The target is PTS sugar transporter subunit IIA from the Terrabacteria group: MNEILTKDSIILNANITSKDECFNFLVKKAIDLNIATDHDELYKSFWIREKEMSTGFTDGIAIPHAKSSCILRPAIIFIKNNTGIQWESLDGKLVNIIISIIVPQNSENDLHLRLLSKLAKKLMDENFRAQISFSNSVNDIYQELSIVLINT

The starting antibody Fv, with heavy (HC) and light (LC) chains each numbered sequentially: VH: EVQLVESGGGLVQPGRSLRLSCTASGFTFPDADIDWVRQAPGKGLEWVAEIGYEDGELHTEYAESVKGRFTISRDDSKSIVYLQMNSLRTEDTALYYCTRFYFIINERTPIFVIDVWGKGTTVTVSS VL: DIQMTQSPSSVSASVGDRVTITCRASQSISSYLNWYQQKPGKAPKLLIYKATLLRSGVPSRFSGSGSGTDFTLTISSLQPEDFASYFCQQFKSGVKTFGGGTKVEME

Predicted structure:
């Protein structure tokens, strides 16, 4: 129950139409899974981070992340969306894969940066990106992401 | 802040061995990939080797020019990377940089670059 | 190993000139290519990452283009501080080969 990633936090075939709708979806999921306690505080935390610089990455992927006192434990929420969302990504592409990282305010310094680092390193692997892009299996995506999150 | 300091260079004869050290500070050492890059006098850059973790396991890579002769290793408790150079040749003469590949800038999107370079340590292989 | 062929090996140019440097990969590297600038006696510094993205603080006269096997670094109007050597570097796999370099010299 203290896993950063669970199968319940992997959502396929979502129909999100905007970045703002995506943040609301992420917040609702975090509360429903007992990862966070306060809708408005977590939603605000996502926007505070996004307004510093877009969390849109490359190759159709965004990595929205937040650190807040209302977050009870570190978590990753994965969403594969059916359509592209405008996210002001580095390469200008629309986003259909969202990998969100949320951590408690009192977590270790740099925990979210360490998680971002491990994820970003794996996202360079063309085979890994293909697996998460083309898979329709929660189990397969869970396995692929779980391996990425192994600490040294 | 972030620093990489190389040591262990010197003058050696062909066929001999030398071990370079790279001491890292100012970042979470186990999360970083560390690369050796060399530059022969008046020449371009040549990537030599990399050490890092992939999926929780230690992973190393070598340039073909050094494979079988050079071994990269790390001691995470001391934040040190070593380059053991055996069977040295005159063409191994170069300034050897320790580098960090791959980092996140100021809580922003991660990038895949060599962002930190040491000052380098000189290896001269000459009879 | 993926071979990187960089050309020209040197170019003589004047302040204000447009300078174009190319790299060709022996196989597709998608957009996994960086460009570095190196001045004499100094370690290289990053200019452009992932083929087209300008590092913060790098002047807008620098630009990168290309994907797959053919890549270009352009300096739209050469400045005195741009006389240096330039290197491309691929990072598609764990092996990170550099191009041979291009020395940009004052005419």
């Amino acid at each position: 129950m203290n896993e950063i990633l669970t199968k319940d936090s992997i959502i396929l075939n979502a129909n999100i139409t905007s970045k703002d709708e995506c943040f609301n979806f992420l917040v609702k999921k975090a509360i429903d899974l007992n990862i966070a306690t306060d809708h408005d505080e977590l939603y605000k935390s996502f926007w505070i981070r996004e307004k510093e610089m877009s969390t849109g990455f490359t190759d159709g992927i965004a990595i929205p992340h937040a650190k807040s006192s209302c977050i009870l434990r570190p978590a990753i929420i994965f969403i594969k969306n059916n359509t592209g969302i405008q996210w002001e990504s580095l390469d200008g592409k629309l986003v259909n894969i969202i990998i969100s990282i949320i951590v408690p305010q009192n977590s270790e310094n740099d925990l979210h940066l360490r998680l971002l680092s491990k994820l970003a390193k794996k996202l360079m692997d063309e085979n890994f990106r293909a697996q998460i892009s083309f898979s329709n299996s929660v189990n397969d995506i869970y396995q692929e992401l779980s391996i990425v999150l192994i600490n040294t | 802040e972030v620093q990489l300091v190389e040591s262990g260079g010197g003058l050696v004869q062909p066929g001999r061995s030398l071990r370079l050290s790279c001491t890292a500070s100012g970042f979470t050492f186990p999360d970083a990939d560390i690369d050796w890059v060399r530059q022969a006098p008046g020449k371009g850059l040549e990537w030599v080797a990399e050490i890092g973790y992939e999926d929780g396991e230690l992973h190393t890579e070598y340039a073909e020019s050094v494979k079988g002769r050079f071994t990269i290793s790390r001691d995470d408790s001391k934040s040190i990377v070593y380059l053991q150079m055996n069977s040295l040749r005159t063409e191994d003469t170069a300034l050897y940089y320790c580098t960090r590949f791959y980092f996140i800038i100021n809580e922003r999107t991660p990038i895949f670059v060599i962002d930190v370079w040491g000052k380098g340590t000189t290896v001269t292989v000459s009879s | 190993d993926i071979q990187m062929t960089q050309s020209p090996s040197s170019v003589s140019a004047s302040v204000g000139d447009r300078v174009t440097i190319t790299c060709r990969a022996s196989q597709s590297i998608s957009s996994y290519l960086n460009w570095y600038q190196q001045k004499p006696g100094k370690a290289p510094k990053l200019l452009i990452y992932k083929a087209t993205l300008l590092r913060s603080g790098v002047p807008s006269r620098f630009s990168g283009s290309g994907s797959g096997t053919d890549f270009t670094l352009t300096i739209s109007s050469l400045q005195p501080e741009d006389f240096a050597s330039y290197f491309c570097q691929q990072f598609k796999s764990g092996v990170k080969t550099f191009g041979g370099g291009t020395k940009v010299e004052m005419e």

All structures and binding outcomes here were computed rather than measured.

## Round 1: Four CDR-H3 side chains

The changes were HC Phe101→Leu/Tyr102→Asp/Arg108→Gly/Phe112→Ser. Phe101 had touched target Met124, Tyr102 target Ser117 and Ala120, Arg108 target Met53, and Phe112 target Phe57, Ala120 and Met124.

Predicted binding was far worse than that of the starting design, which remained the baseline. No reliable pose emerged, so contacts could not explain the drop or single out a culprit.

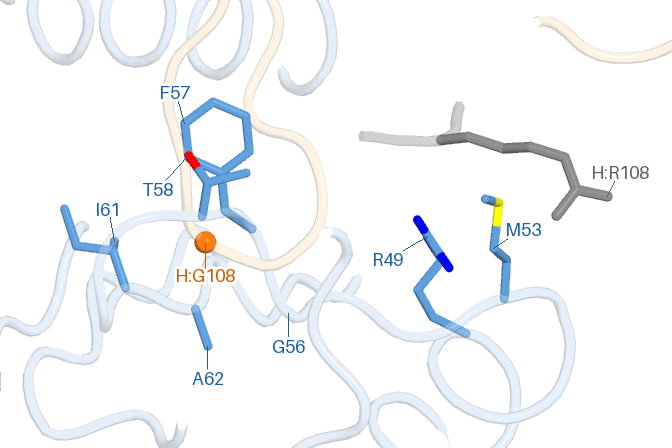
HC Arg108→Gly laid onto the earlier pose, with the old side chain gray, the new residue orange, and target residues including Arg49, Met53 and Phe57 blue. Dashes in these pictures mark polar contacts in a single prediction; only those that persist from model to model count as bonds in the text.

## Round 2: Serine and glycines in CDR-H3

Next came HC Ile104→Ser/Asn106→Gly/Arg108→Gly/Val113→Gly. Ile104 had rested on target Leu116 and Ser117, and Arg108 on target Met53. The other two had no lasting contacts.

The variant was predicted to outperform the baseline and replaced it. In a shifted pose, HC Gly106 made a backbone hydrogen bond to target Arg49, while the other new residues touched little or nothing. HC Phe103 gained a backbone hydrogen bond to target Ser117 and packing against Lys121 and Met124. A less bulky, more flexible loop probably settled better, though no single change can be credited.

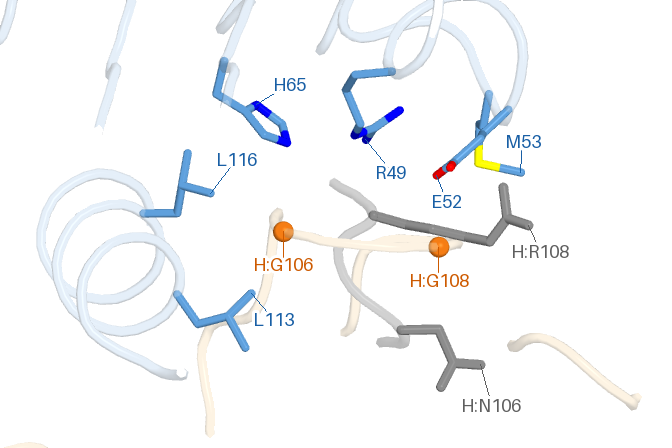
HC Arg108→Gly/Asn106→Gly with target Arg49, Glu52, Met53 and His65.

## Round 3: HC 102 and 112

HC Tyr102→Asn/Phe112→Ser removed two rings. Tyr102 now only grazed target Ser117, while Phe112 lay against target Phe57, Ala120 and Met124.

The pair seemed to leave modelled complex formation unaffected and was not kept. Asn102 still grazed the target and Ser112 lost contact. New packing of HC Pro110 on target Phe57 and HC Ser104 on target Ser117 may have compensated.

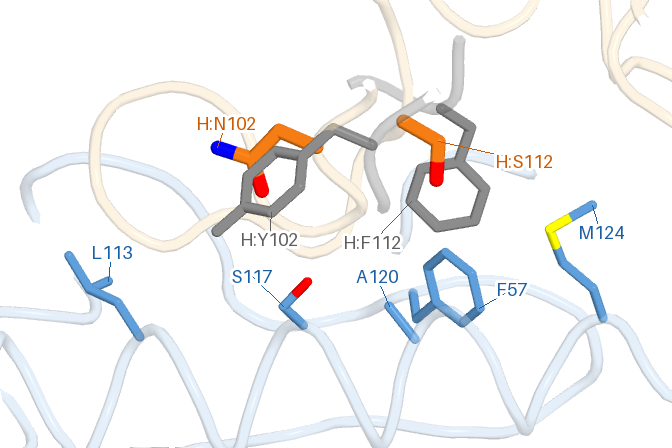
HC Phe112→Ser/Tyr102→Asn with target Phe57, Ser117, Ala120 and Met124.

## Round 4: LC 30

LC Ser30→Asp changed a CDR-L1 residue that just reached target Glu126.

Predicted binding stayed put, and so did the baseline. Asp30 placed a negative charge near that glutamate, but water may have screened the repulsion at such a marginal contact.

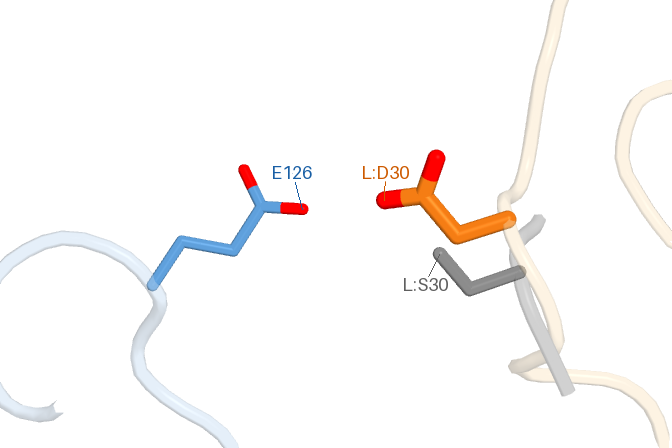
LC Ser30→Asp with target Glu126.

## Round 5: Three loops together

HC Gly56→Met/Tyr102→Pro/Gly108→His came with LC Tyr32→Leu. Gly56, in CDR-H2, had brushed target Ile150 and Asn151, Tyr102 target Ser117, and Gly108 target Met53. LC Tyr32 had leaned on target Met124 and hydrogen-bonded to its backbone and to Arg129.

Predicted binding was worse than that of the baseline, which stood. HC Met56 packed against target Ile150 and Asn151, but LC Leu32 could not keep the hydrogen bonds. The salt bridge from HC Asp31 to target Arg114 also went, as did the bond from HC Phe103 to target Ser117. Proline may have constrained the backbone beside Phe103, although its effect was not isolated.

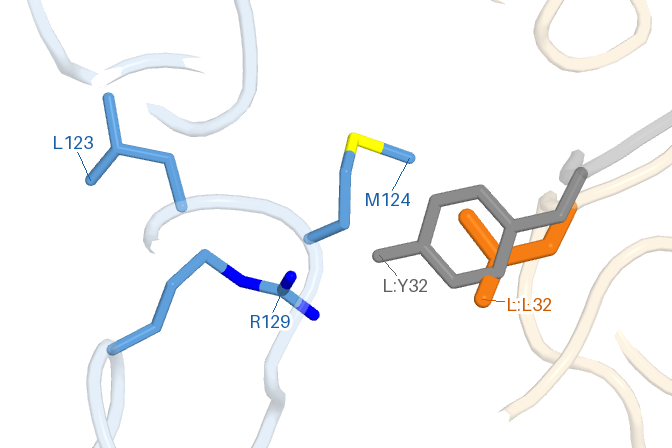
LC Tyr32→Leu with target Leu123, Met124 and Arg129.

## Round 6: CDR-H3 and CDR-L3

This round combined HC Ser104→Asp/Glu107→Pro/Phe112→Ser with LC Lys92→Tyr. Ser104 had no stable partner, Glu107 touched target Leu113, Phe112 covered target Phe57, Ala120 and Met124, and Lys92 formed a salt bridge with target Glu126.

The baseline was predicted to be by far the better binder and was retained. None of the new residues made more than a glancing contact. Since Ser112 had been tolerated in round 3, the lost salt bridge or the new charge at HC 104 seemed likelier causes, but neither was tested alone.

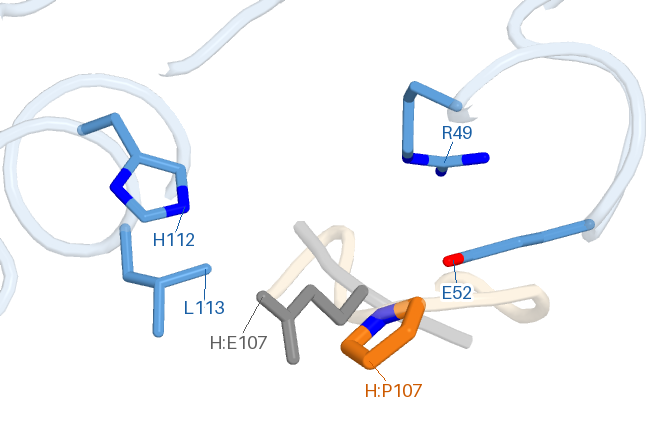
HC Glu107→Pro with target Arg49, Glu52, His112 and Leu113.

## Round 7: HC 108 and LC 50

HC Gly108→Tyr was paired with LC Lys50→Gln. Gly108 had skimmed target Met53, while Lys50, in CDR-L2, formed a salt bridge with target Asp59 and touched Met124.

The pair appeared to disfavor complex formation in the predictions and was dropped. HC Tyr108 lay against target Arg49 and Glu52, the pose moved, and HC Phe103 lost its hold on target Ser117, Ala120 and Lys121. Neutral Gln50 could not replace the salt bridge. Either the added bulk or the missing charge could have been responsible.

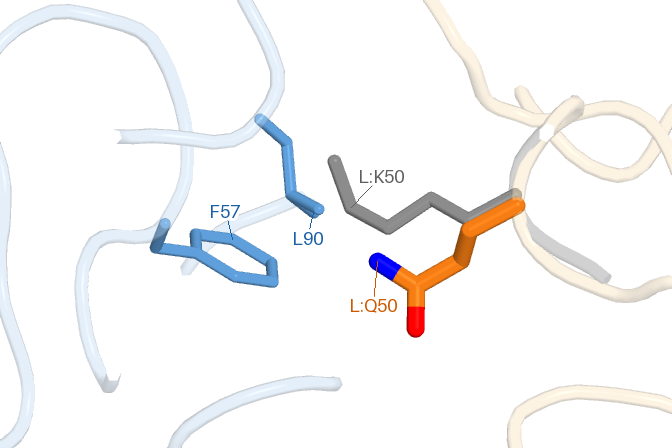
LC Lys50→Gln with target Phe57 and Leu90, the old binder laid onto the new pose.

## Round 8: LC 32

LC Tyr32→Glu replaced the ring that sat against target Met124 and hydrogen-bonded to its backbone and to Arg129.

Computed binding held steady, and tyrosine stayed. Glu32 kept only a faint contact with target Met124. The lost hydrogen bonds may have been worth little overall, as often happens when water can take over.

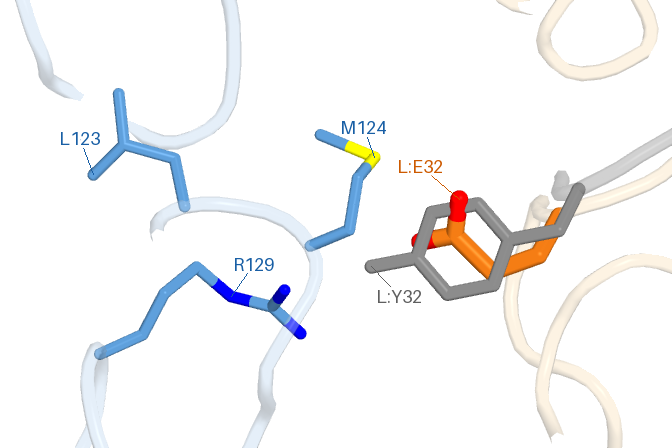
LC Tyr32→Glu with target Leu123, Met124 and Arg129.

## Round 9: HC 105

HC Ile105→Leu altered a CDR-H3 residue nestled among target Phe57, Ile63, Leu116 and Ala120.

Predicted binding was on par with that of the baseline, which kept isoleucine. Leucine reached the same residues, suggesting that this hydrophobic patch accepted either branching pattern at this size.

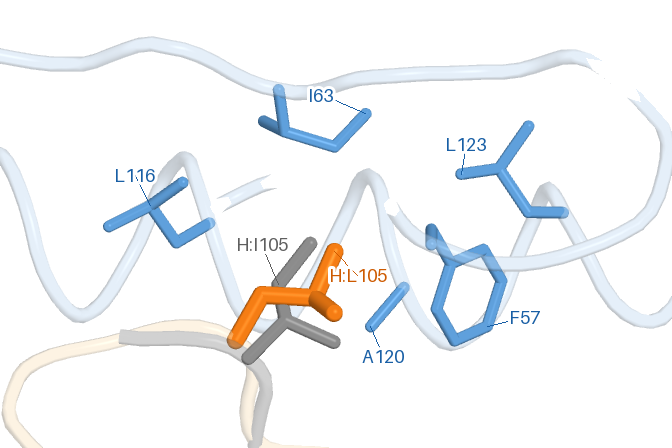
HC Ile105→Leu with target Phe57, Ile63, Leu116 and Ala120.

## Round 10: HC 28

HC Thr28→Tyr enlarged a CDR-H1 residue that lay against target Arg114.

The variant was expected to outperform the baseline and was carried forward. Tyr28 kept the same partner, and hydrogen bonds appeared from the HC Gly106 backbone to target His65 and from LC Lys50 to target Thr58. A ring probably offered the flat, charged end of arginine a broader surface, perhaps with cation–π attraction.

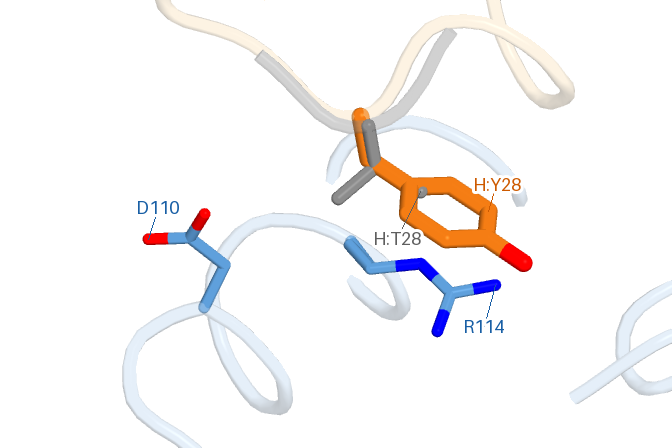
HC Thr28→Tyr with target Asp110 and Arg114.

## Round 11: HC 55

HC Asp55→Asn neutralized a CDR-H2 residue that formed a salt bridge with target Lys122 and touched Ile147.

Modelled complex formation seemed unaffected, so aspartate remained. Asn55 hydrogen-bonded to the same lysine and preserved the packing, which apparently made up for the charge.

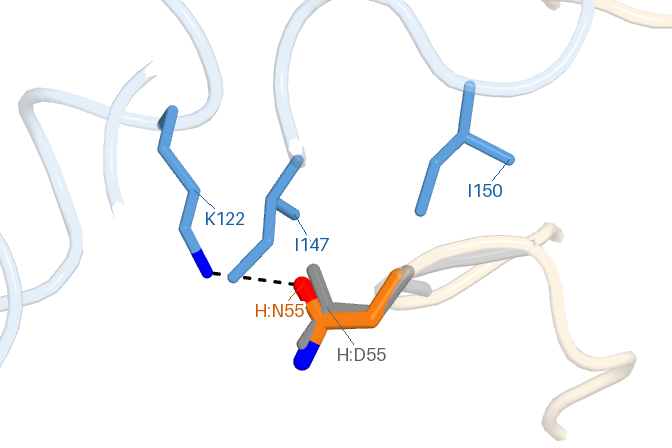
HC Asp55→Asn with target Lys122, Ile147 and Ile150.

## Round 12: HC 102

HC Tyr102→Phe removed the hydroxyl from a residue in light contact with target Ser117.

Predicted binding stayed level, and the change was not adopted. Phe102 made the same slight contact, so the hydroxyl probably contributed little.

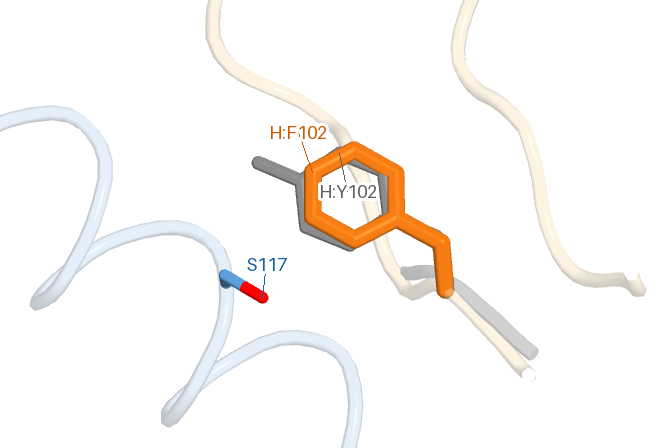
HC Tyr102→Phe with target Ser117.

## Round 13: HC 28 again

HC Tyr28→Phe took the hydroxyl off the ring resting on target Arg114.

Computed binding was comparable to that of the baseline, which kept tyrosine. Phe28 still met the arginine, although the bond from HC Gly106 to target His65 disappeared. That pointed to the ring itself as the likely source of the gain in round 10.

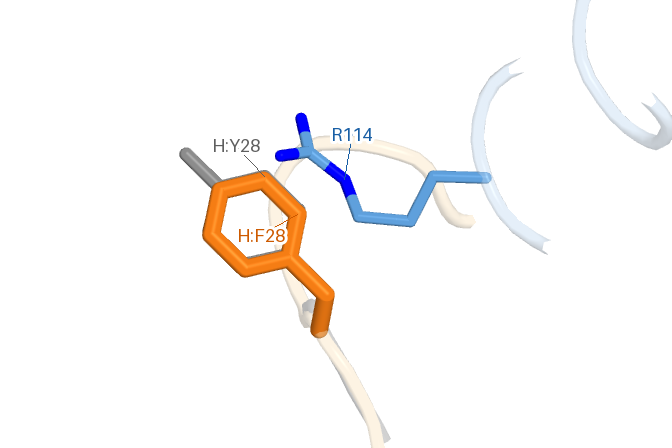
HC Tyr28→Phe with target Arg114.

## Round 14: HC 107 and 112

The changes were HC Glu107→Pro/Phe112→Ala. Glu107 had touched target Leu113, and Phe112 target Phe57, Ala120 and Met124.

The pair was predicted to outperform the baseline and took its place. Pro107 packed against both target His112 and Leu113, while Ala112 only brushed target Met124. Proline may have steadied the loop tip while adding nonpolar contact, but the two changes were not separated. Its presence in round 6 suggested that any benefit depended on the accompanying changes.

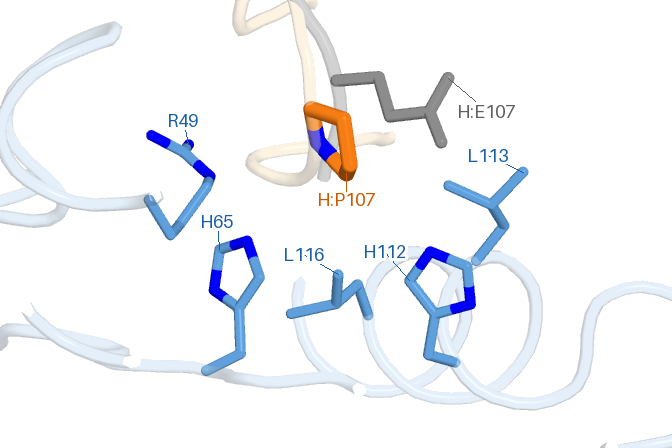
HC Glu107→Pro with target Arg49, His65, His112 and Leu113.

## Round 15: Three charges and HC 105

HC Asp31→Gly/Asp55→Ala/Ile105→Phe came with LC Lys92→Leu. Asp31 had formed salt bridges with target Arg114 and Lys118, Asp55 with target Lys122, and Lys92 with target Glu126. Ile105 had sat against target Phe57, Ile63 and Ala120.

The set seemed to strongly disfavor modelled complex formation and was discarded. All those salt bridges vanished, while Phe105 contacted target Phe57, Ile63 and His65. Losing several charge pairs at once was a plausible cause, though the larger ring may also have displaced the loop.

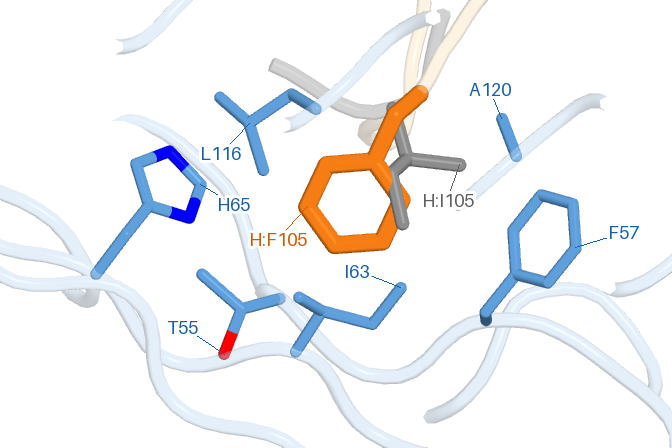
HC Ile105→Phe with target Phe57, Ile63, His65 and Ala120.

## The resulting design

The best design came from round 14 and was predicted to bind far better than the start. It carried HC Thr28→Tyr/Ile104→Ser/Asn106→Gly/Glu107→Pro/Arg108→Gly/Phe112→Ala/Val113→Gly, with the LC unchanged.

Its sequence: VH: EVQLVESGGGLVQPGRSLRLSCTASGFYFPDADIDWVRQAPGKGLEWVAEIGYEDGELHTEYAESVKGRFTISRDDSKSIVYLQMNSLRTEDTALYYCTRFYFSIGPGTPIAGIDVWGKGTTVTVSS VL: DIQMTQSPSSVSASVGDRVTITCRASQSISSYLNWYQQKPGKAPKLLIYKATLLRSGVPSRFSGSGSGTDFTLTISSLQPEDFASYFCQQFKSGVKTFGGGTKVEME

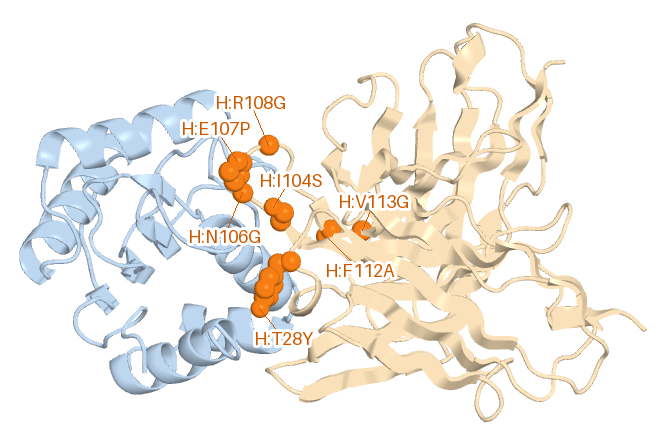
The whole complex, with the target pale blue, the binder pale orange, and side chains that differ from the start as orange spheres.

## What the predictions favored

The predictions favored a CDR-H3 with a few well-placed hydrophobic residues: HC Phe103 against target Ala120, Lys121 and Met124, and isoleucine or leucine at HC 105 against target Phe57 and Ile63. Around these, they preferred small residues at HC 104, 106, 108, 112 and 113 and proline at HC 107, all tested only in combinations. The clearest single preference was an aromatic ring at HC 28 against target Arg114.

The favored designs also matched the target's charges. HC Asp31 faced target Arg114 and Lys118, HC Asp33 faced target Lys121, and aspartate or asparagine at HC 55 met target Lys122. LC Lys50 and Lys92 paired with target Asp59 and Glu126, respectively.

LC 30, LC 32 and HC 102 tolerated some substitution. The combinations to avoid were those that stripped away charge pairs, put bulk at HC 108, or placed proline or aspartate at HC 102, although the individual cost of each remained unresolved.